# Designing a nanobody against UPF0235 protein COY37_10660

The target is COY37_10660, a UPF0235 protein from Actinomycetota, and the sequence used here may be just one domain of it. The site is a helical surface together with its adjoining loops.

Target sequence: MYASPYSNGTLLNVWIQPRASRTIIVGVHGDSIKIAVKSPPVEGKANEECIELLSHILGLPKRQLAIKSGHQGRHKTIYIEGMTPEKIVAGLEGAMKGM

Starting nanobody (VHH): EVQLVESGGGLVQAGDSLRLSCTASGRTIYIATMAWFRQAPGKEREFVSVIYLGNGSTDYADSVRGRFSISADSAKNTVYLQMNSLKPEDTAVYYCAVPLRYLFGGPGRPEGYSHWGQGTQVTVSS

Predicted structure:
């Protein structure tokens, strides 16, 4: 499962694919959500793009999302404050189906 | 495909109130963030307000803070902008916008929004 409880929110497992033609949630991949980003493989930019995408999709201000681990790798965990794993799964599934 | 329809505009006097609505339709709609922008003649679109439907957070441009209020009825896929104490400088076409495809740009910038309504005119006479 790509989302699990942590602290006052959720840890989200993501797999980042940089240098994509557009920034989009690709789909479920194993225990992760695969996210394509346009940014080059400079990790700070790819991380920022991922956070902005999730902020828009989940309907949360960016300050409620942070990279918890994997800042320099493609496998990352993102902490999402104040939203349960169930709501996050529903939101991501809704966004993927809306596309 | 998503369609956004604004309504509620009109001609009013300074000090009056109006309520704008934006209703989203389309069979694949998922909306978690919605914003209002406005455009006066000869000017660029400017941010008015945003609502984050994941937790109900809102934000406003400084020029409307305290006078305008954004709210939502998620069951109807509708977002409202209550505009109180209207001023002539609020005269503009008001647009709702949603970021159904990610576009790089913060919530206060038009570039961050992929889908736009056709707009509703608000005219405030002195």
């Amino acid at each position: 499962m790509y989302a699990s409880p942590y602290s006052n929110g959720t840890l989200l497992n993501v797999w980042i694919q940089p240098r994509a033609s557009r920034t989009i949630i690709v789909g479920v991949h194993g225990d992760s959500i695969k996210i394509a980003v346009k940014s080059p493989p400079v990790e700070g930019k790819a991380n920022e793009e991922c956070i902005e995408l999730l902020s828009h999709i989940l309907g949360l201000p960016k300050r409620q999302l942070a990279i918890k681990s994997g800042h320099q790798g493609r496998h990352k965990t993102i902490y999402i404050e104040g939203m349960t794993p169930e709501k996050i799964v529903a939101g991501l599934e809704g966004a993927m189906k809306g596309m | 495909e998503v369609q956004l329809v604004e309504s509620g505009g009109g001609l009013v006097q300074a000090g009056d109130s109006l309520r704008l609505s934006c209703t989203a339709s389309g069979r694949t709609i998922y909306i978690a963030t919605m914003a209002w922008f406005r455009q006066a003649p000869g000017k660029e679109r400017e941010f008015v307000s945003v609502i984050y439907l994941g937790n109900g957070s809102t934000d406003y441009a400084d020029s409307v803070r305290g006078r305008f209020s954004i709210s939502a009825d998620s069951a109807k896929n509708t977002v409202y902008l209550q505009m109180n104490s209207l001023k002539p400088e609020d005269t503009a076409v008001y647009y709702c916008a949603v970021p159904l495809r990610y576009l790089f740009g913060g919530p206060g910038r038009p570039e961050g929004y992929s889908h736009w309504g056709q707009g509703t005119q608000v005219t405030v006479s002195s």

On the target, a helix carrying Glu49, Glu52, Leu53, His56 and Ile57 leads into a loop formed by Gly59, Leu60 and Pro61, with Gln64 just beyond. The starting nanobody covers the helix with CDR3 and the loop with CDR2, while CDR1 reaches the end of the helix.

All structures and binding outcomes here come from prediction, and none has been measured. Each step makes substitutions in the best design so far and is compared with that design.

## 1. Y52P + F104A

This pair is predicted to bind far more weakly, so it is dropped. Nanobody Tyr52 normally lies against target Gly59, Leu60 and Pro61, while nanobody Phe104 rests on target Glu52. The variant cannot be placed reliably. It loses two aromatic surfaces, and proline may also distort CDR2, but these effects cannot be separated.

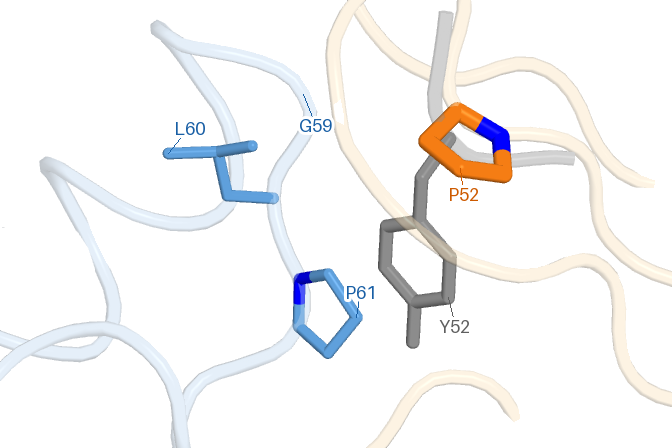
Y52P is overlaid on the earlier pose near target Gly59, Leu60 and Pro61, with the old side chain gray, the new one orange and target residues blue. Each close-up shows one of several predicted models, with close polar atoms joined by dashes; some don't hold up in repeat predictions, and the text doesn't count them.

## 2. Y30G + S114A

Predicted binding is reduced, and the starting design stays. Nanobody Tyr30 hydrogen-bonds to the backbone of target Ile57 and packs against target Ile57, Gly91, Gly94 and Ala95. Nanobody Ser114 has no lasting contact. The new binding mode is uncertain, though glycine would remove the ring's interactions and could loosen CDR1.

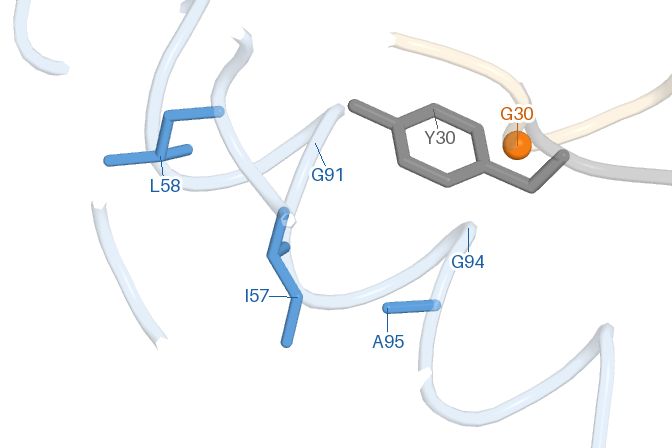
Y30G is shown with target Ile57, Leu58, Gly91, Gly94 and Ala95.

## 3. Y30D + L53P

These substitutions are expected to reduce affinity sharply and are discarded. The nanobody's Tyr30 ring gives way to a short, charged group beside a largely nonpolar patch. Its Leu53 only grazes target Gly59, so any harm from proline more likely involves the shape of CDR2. No dependable pose emerges to test either idea.

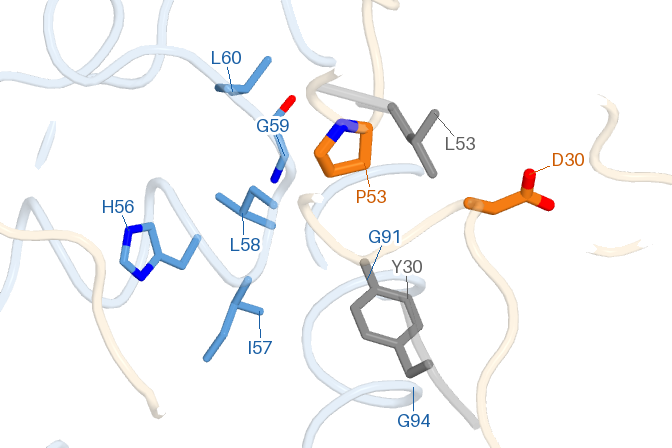
Y30D + L53P is superimposed on the earlier pose beside target Ile57, Gly59, Gly91 and Gly94.

## 4. P99V + S114G

The variant is predicted to bind more weakly and is not kept. Nanobody Pro99 sits against target His56, whereas nanobody Ser114 has no regular partner. The new contacts are unresolved. Removing a proline and adding a glycine could make CDR3 more flexible, raising the cost of ordering it on the target.

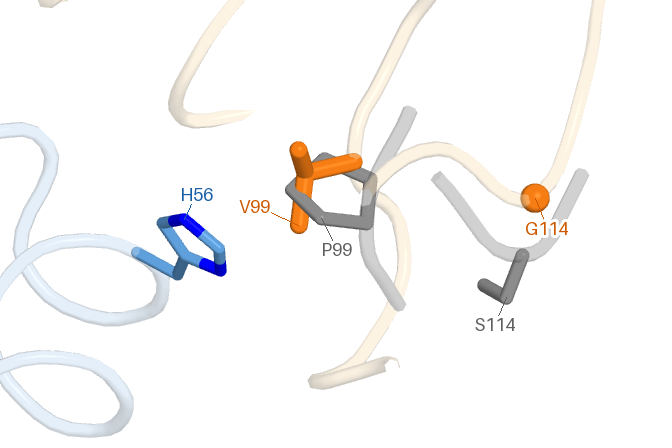
P99V + S114G is shown with target His56.

## 5. F104K + G108R

Predicted binding is improved, making this the best design so far. Where nanobody Phe104 packed against target Glu52, Lys104 only brushes target Ser39 and Glu52. Nanobody position 108 makes no consistent contact before or after.

Direct contacts therefore do not explain the gain. One possibility is that extra positive charge on CDR3 complements target Glu48, Glu49 and Glu52 from a distance.

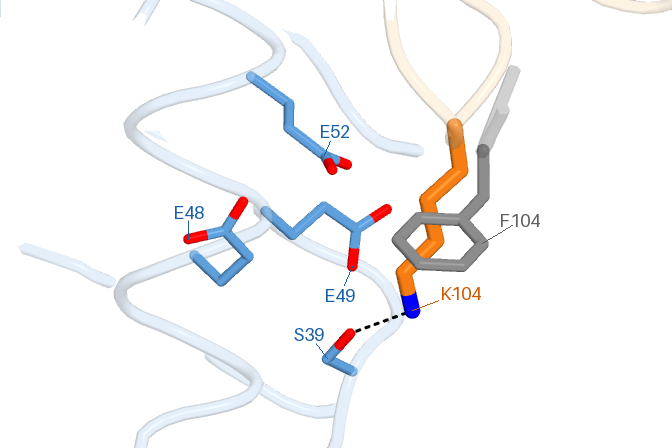
F104K appears beside target Ser39, Glu48, Glu49 and Glu52.

## 6. A32I + L100N

This combination is predicted to be very damaging, so the step 5 design stands. Nanobody Ala32 lightly touches the target from His56 to Gly59, and nanobody Leu100 just reaches target His56. The variant finds no clear pose. Isoleucine may crowd a close approach, or asparagine may remove nonpolar support within CDR3.

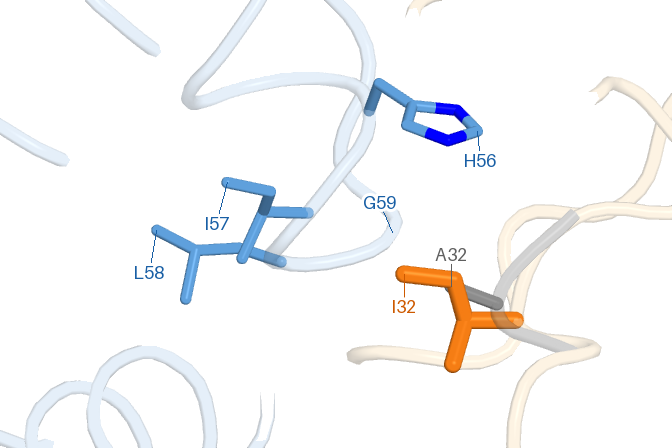
A32I is shown facing target His56, Ile57, Leu58 and Gly59.

## 7. K104F + R109S

Predicted binding is greatly reduced, and the pair is rejected. Nanobody Lys104 had only glancing contact with target Ser39 and Glu52, and nanobody Arg109 had none that persisted. The variant's placement is uncertain. Losing two positive charges fits the electrostatic reading of step 5, but because Arg109 also changes, this is not a clean test of restoring phenylalanine.

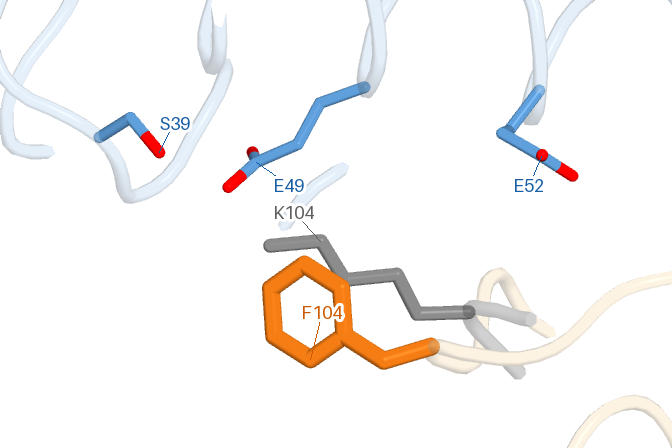
K104F is drawn with target Ser39, Glu49 and Glu52.

## 8. Y30K + N55D

The resulting nanobody is predicted to bind far more tightly, and both substitutions are carried forward. In the step 5 design, nanobody Tyr30 has already lost its steady hold on the target, and Lys30 gains none. Nanobody Asp55 does what Asn55 did, packing against target Leu60 and hydrogen-bonding to target Gln64.

These contacts leave the large gain unexplained. Aspartate keeps asparagine's size and may accept a stronger hydrogen bond, but neither substitution is tested alone.

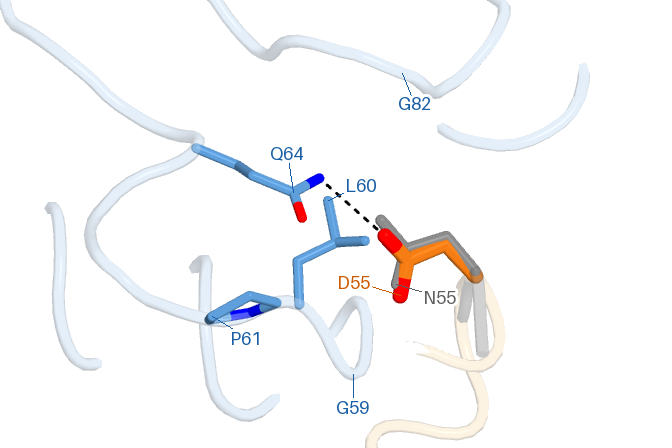
N55D is shown among target Gly59, Leu60, Pro61, Gln64 and Gly82.

## 9. G54E + D55E

This pair is expected to reduce affinity severely, leaving the step 8 design in place. The backbone of nanobody Gly54 hydrogen-bonds to the target's Gly59 backbone and to its Lys87, while nanobody Asp55 engages target Leu60 and Gln64. The variant has no trustworthy pose. Glycine allows backbone angles that other residues disfavor, so replacing it may strain the turn, and the longer Glu55 may overshoot its partner.

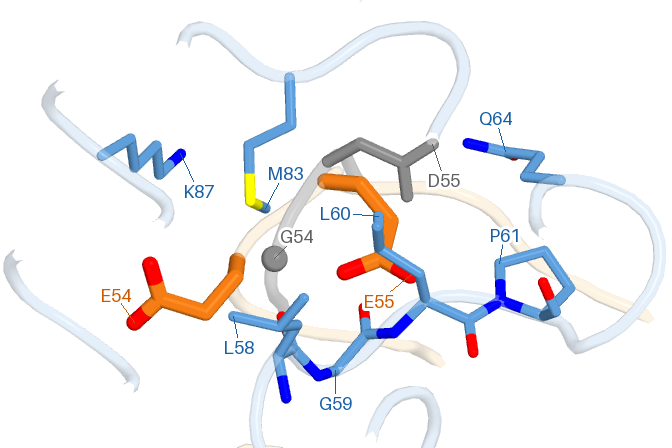
G54E + D55E is laid over the earlier pose near target Gly59, Leu60, Gln64 and Lys87.

## 10. P99F + R101N

Predicted binding falls steeply, and neither change is retained. Nanobody Pro99 rests on target His56, which nanobody Arg101 only skims. With the new arrangement unresolved, plausible causes include a bulky ring in proline's place, lost loop rigidity and one less positive charge near the acidic helix.

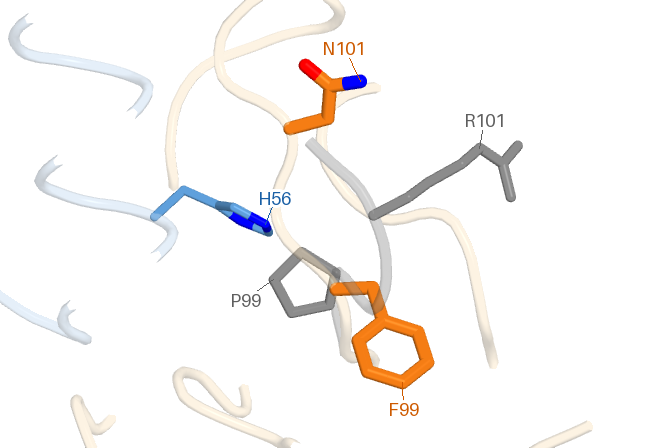
P99F + R101N is placed on the earlier pose beside target His56.

## 11. G54K + S57D

The variant is predicted to bind much more weakly and is set aside. It replaces nanobody Gly54, whose backbone bonds to target Gly59 and Lys87, and nanobody Ser57, which now both packs against target Pro61 and hydrogen-bonds to target Gln64. No reliable complex emerges. Both charges at position 54 have now accompanied large losses, suggesting that a side chain there is itself a problem, although each came with a second substitution.

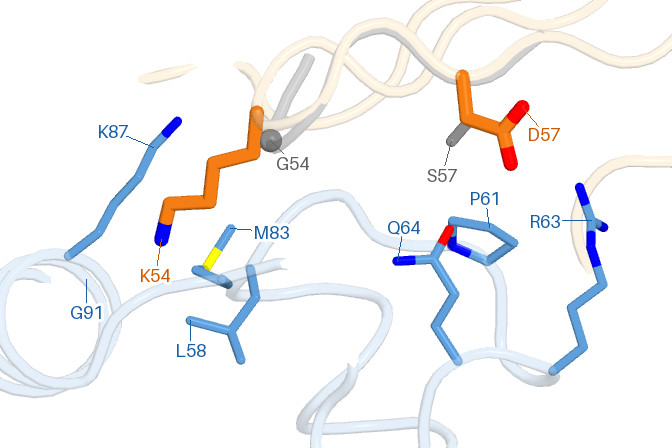
G54K + S57D is overlaid on the earlier pose with target Leu58, Pro61, Arg63, Gln64 and Lys87.

## 12. Y52M + Y102H

These changes are predicted to be highly damaging and are dropped. Nanobody Tyr52 covers the target's Gly59 to Pro61 loop. Nanobody Tyr102 lies against target Thr23, Glu52, Leu53 and His56, hydrogen-bonding to that glutamate and making a backbone hydrogen bond with the histidine. The replacements cannot be positioned with confidence, but flexible methionine and smaller histidine probably reproduce these broad contacts poorly.

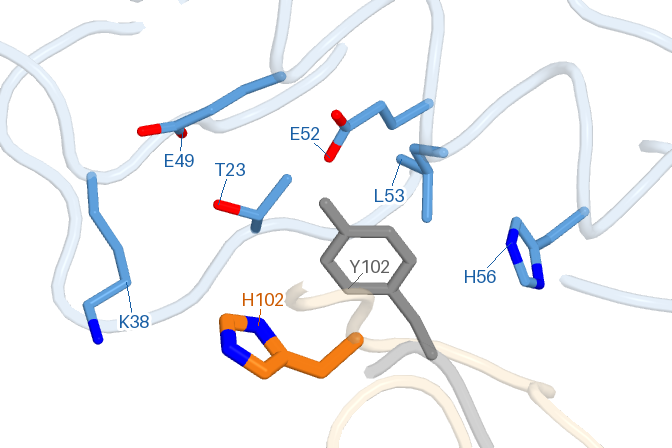
Y102H is shown with target Thr23, Glu52, Leu53 and His56.

## 13. Y52H + P99K

Predicted binding is strongly reduced, so the step 8 design remains. The substitutions affect both halves of the site: nanobody Tyr52 on the target loop and nanobody Pro99 on target His56. The variant's contacts are unknown. Histidine offers less packing surface than tyrosine, and lysine lacks proline's backbone restraint, so either could contribute.

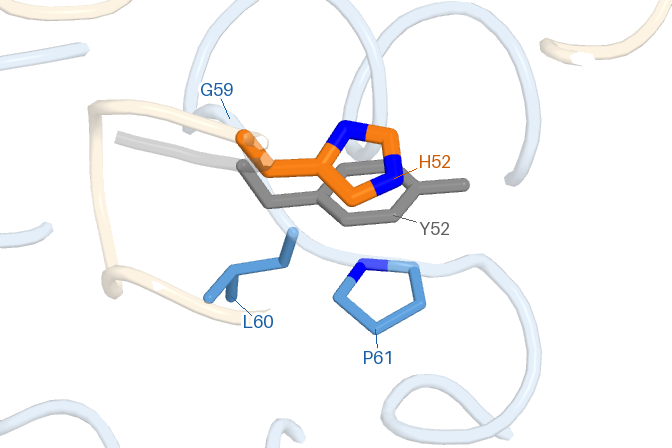
Y52H is superimposed on the earlier pose next to target Gly59, Leu60 and Pro61.

## 14. K104R + G112K

This pair is expected to enhance affinity and gives the new best design so far. Nanobody Lys104 scarcely reached target Ser39 and Glu52. Arg104 hydrogen-bonds to target Ser39, and it packs against and forms salt bridges with target Glu49 and Glu52. Nanobody Lys112 lightly meets target Glu52 and His56, where glycine had no stable contact.

Arginine's long reach and flat guanidinium group let it engage several acceptors together. That makes it the likelier source of the gain, though the added charge of Lys112 may also help.

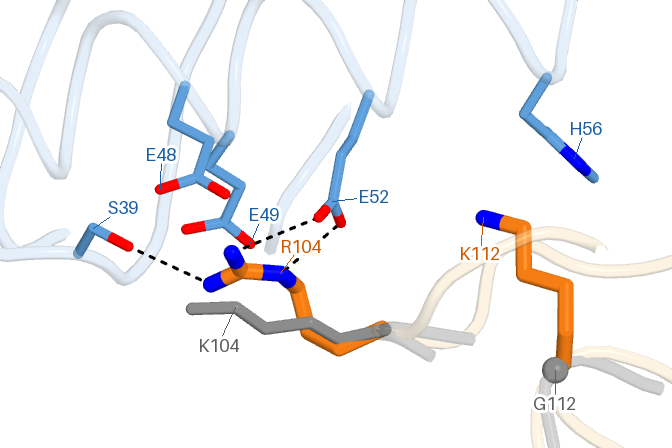
K104R + G112K is shown with target Ser39, Glu48, Glu49, Glu52 and His56.

## 15. L53F + S57F

The nanobody is predicted to bind far more weakly, and the step 14 design is kept. Nanobody Leu53 makes only marginal contact with target Gly59, while nanobody Ser57 fits against target Pro61 and bonds to target Gln64. The variant settles into no convincing pose. Phenylalanine lacks serine's hydroxyl, and two added rings may crowd CDR2.

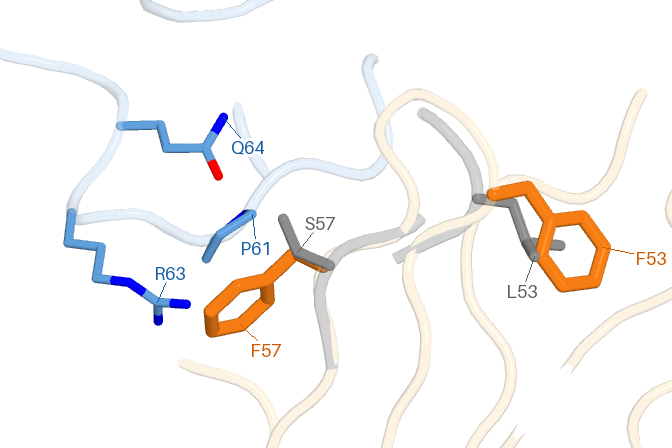
L53F + S57F is laid onto the earlier pose near target Pro61, Arg63 and Gln64.

## 16. P99T + G105R

A large drop in affinity is expected, so the pair is discarded. By now nanobody Pro99 only grazes target His56, as nanobody Gly105 does target Glu52. Such light contacts explain little, and the new pose is uncertain. Proline and glycine may be shaping CDR3, and added positive charge evidently does not guarantee a predicted gain.

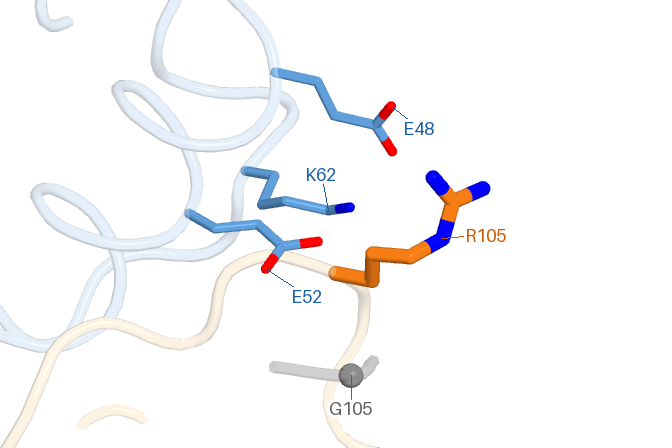
G105R is overlaid on the earlier pose with target Glu48, Glu52 and Lys62.

## 17. S57A + G105H

These substitutions are predicted to be very damaging and are not adopted. Nanobody Ser57 contacts target Pro61 and Gln64, and nanobody Gly105 just touches target Glu52. The variant cannot be placed dependably. Alanine is small but has no hydroxyl for hydrogen bonding, while histidine may disturb the loop beside nanobody Arg104.

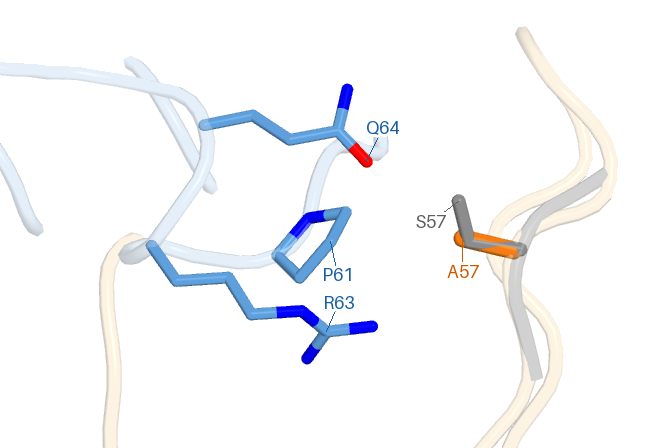
S57A is shown beside target Pro61, Arg63 and Gln64.

## What this target wants from a binder

The best design overall comes from step 14 and carries Y30K + N55D + F104R + G108R + G112K relative to the start. It is predicted to bind far more tightly than the starting nanobody, with a confidently modelled interface.

Final sequence: EVQLVESGGGLVQAGDSLRLSCTASGRTIKIATMAWFRQAPGKEREFVSVIYLGDGSTDYADSVRGRFSISADSAKNTVYLQMNSLKPEDTAVYYCAVPLRYLRGGPRRPEKYSHWGQGTQVTVSS

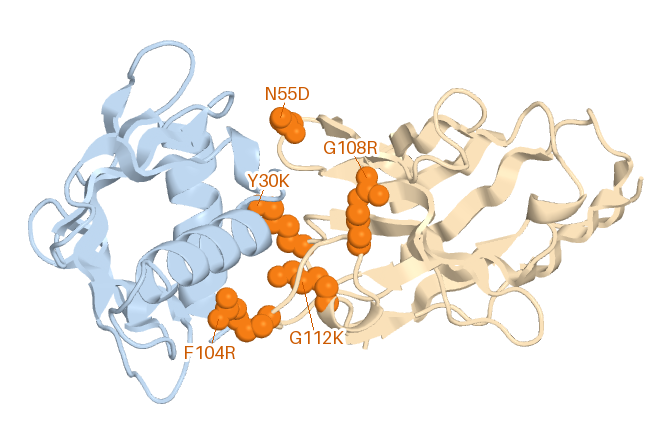
The whole final complex shows the target in pale blue, the nanobody in pale orange and the side chains that differ from the start as orange spheres.

Against the target's acidic helix, the predictions favor an aromatic residue that can hydrogen-bond, nanobody Tyr102, alongside a long, positive side chain, nanobody Arg104, which bridges target Glu49 and Glu52. Further positive charge at nanobody positions 108 and 112 accompanies predicted gains, as does Lys30, though their individual roles are untested.

Against the target's Gly59 to Pro61 loop, they favor a closely fitting CDR2: Tyr52 for packing, Gly54 for backbone hydrogen bonds, and short, polar Asp55 and Ser57 to meet target Gln64.

The predictions argue against replacing nanobody Tyr52 or Tyr102, adding bulk at its positions 32, 54, 55 or 57, putting proline at 52 or 53, or changing its Pro99 or Gly105. Each warning rests on paired substitutions, so the best supported are those that recur with different partners, especially at nanobody Tyr52, Ser57 and Pro99.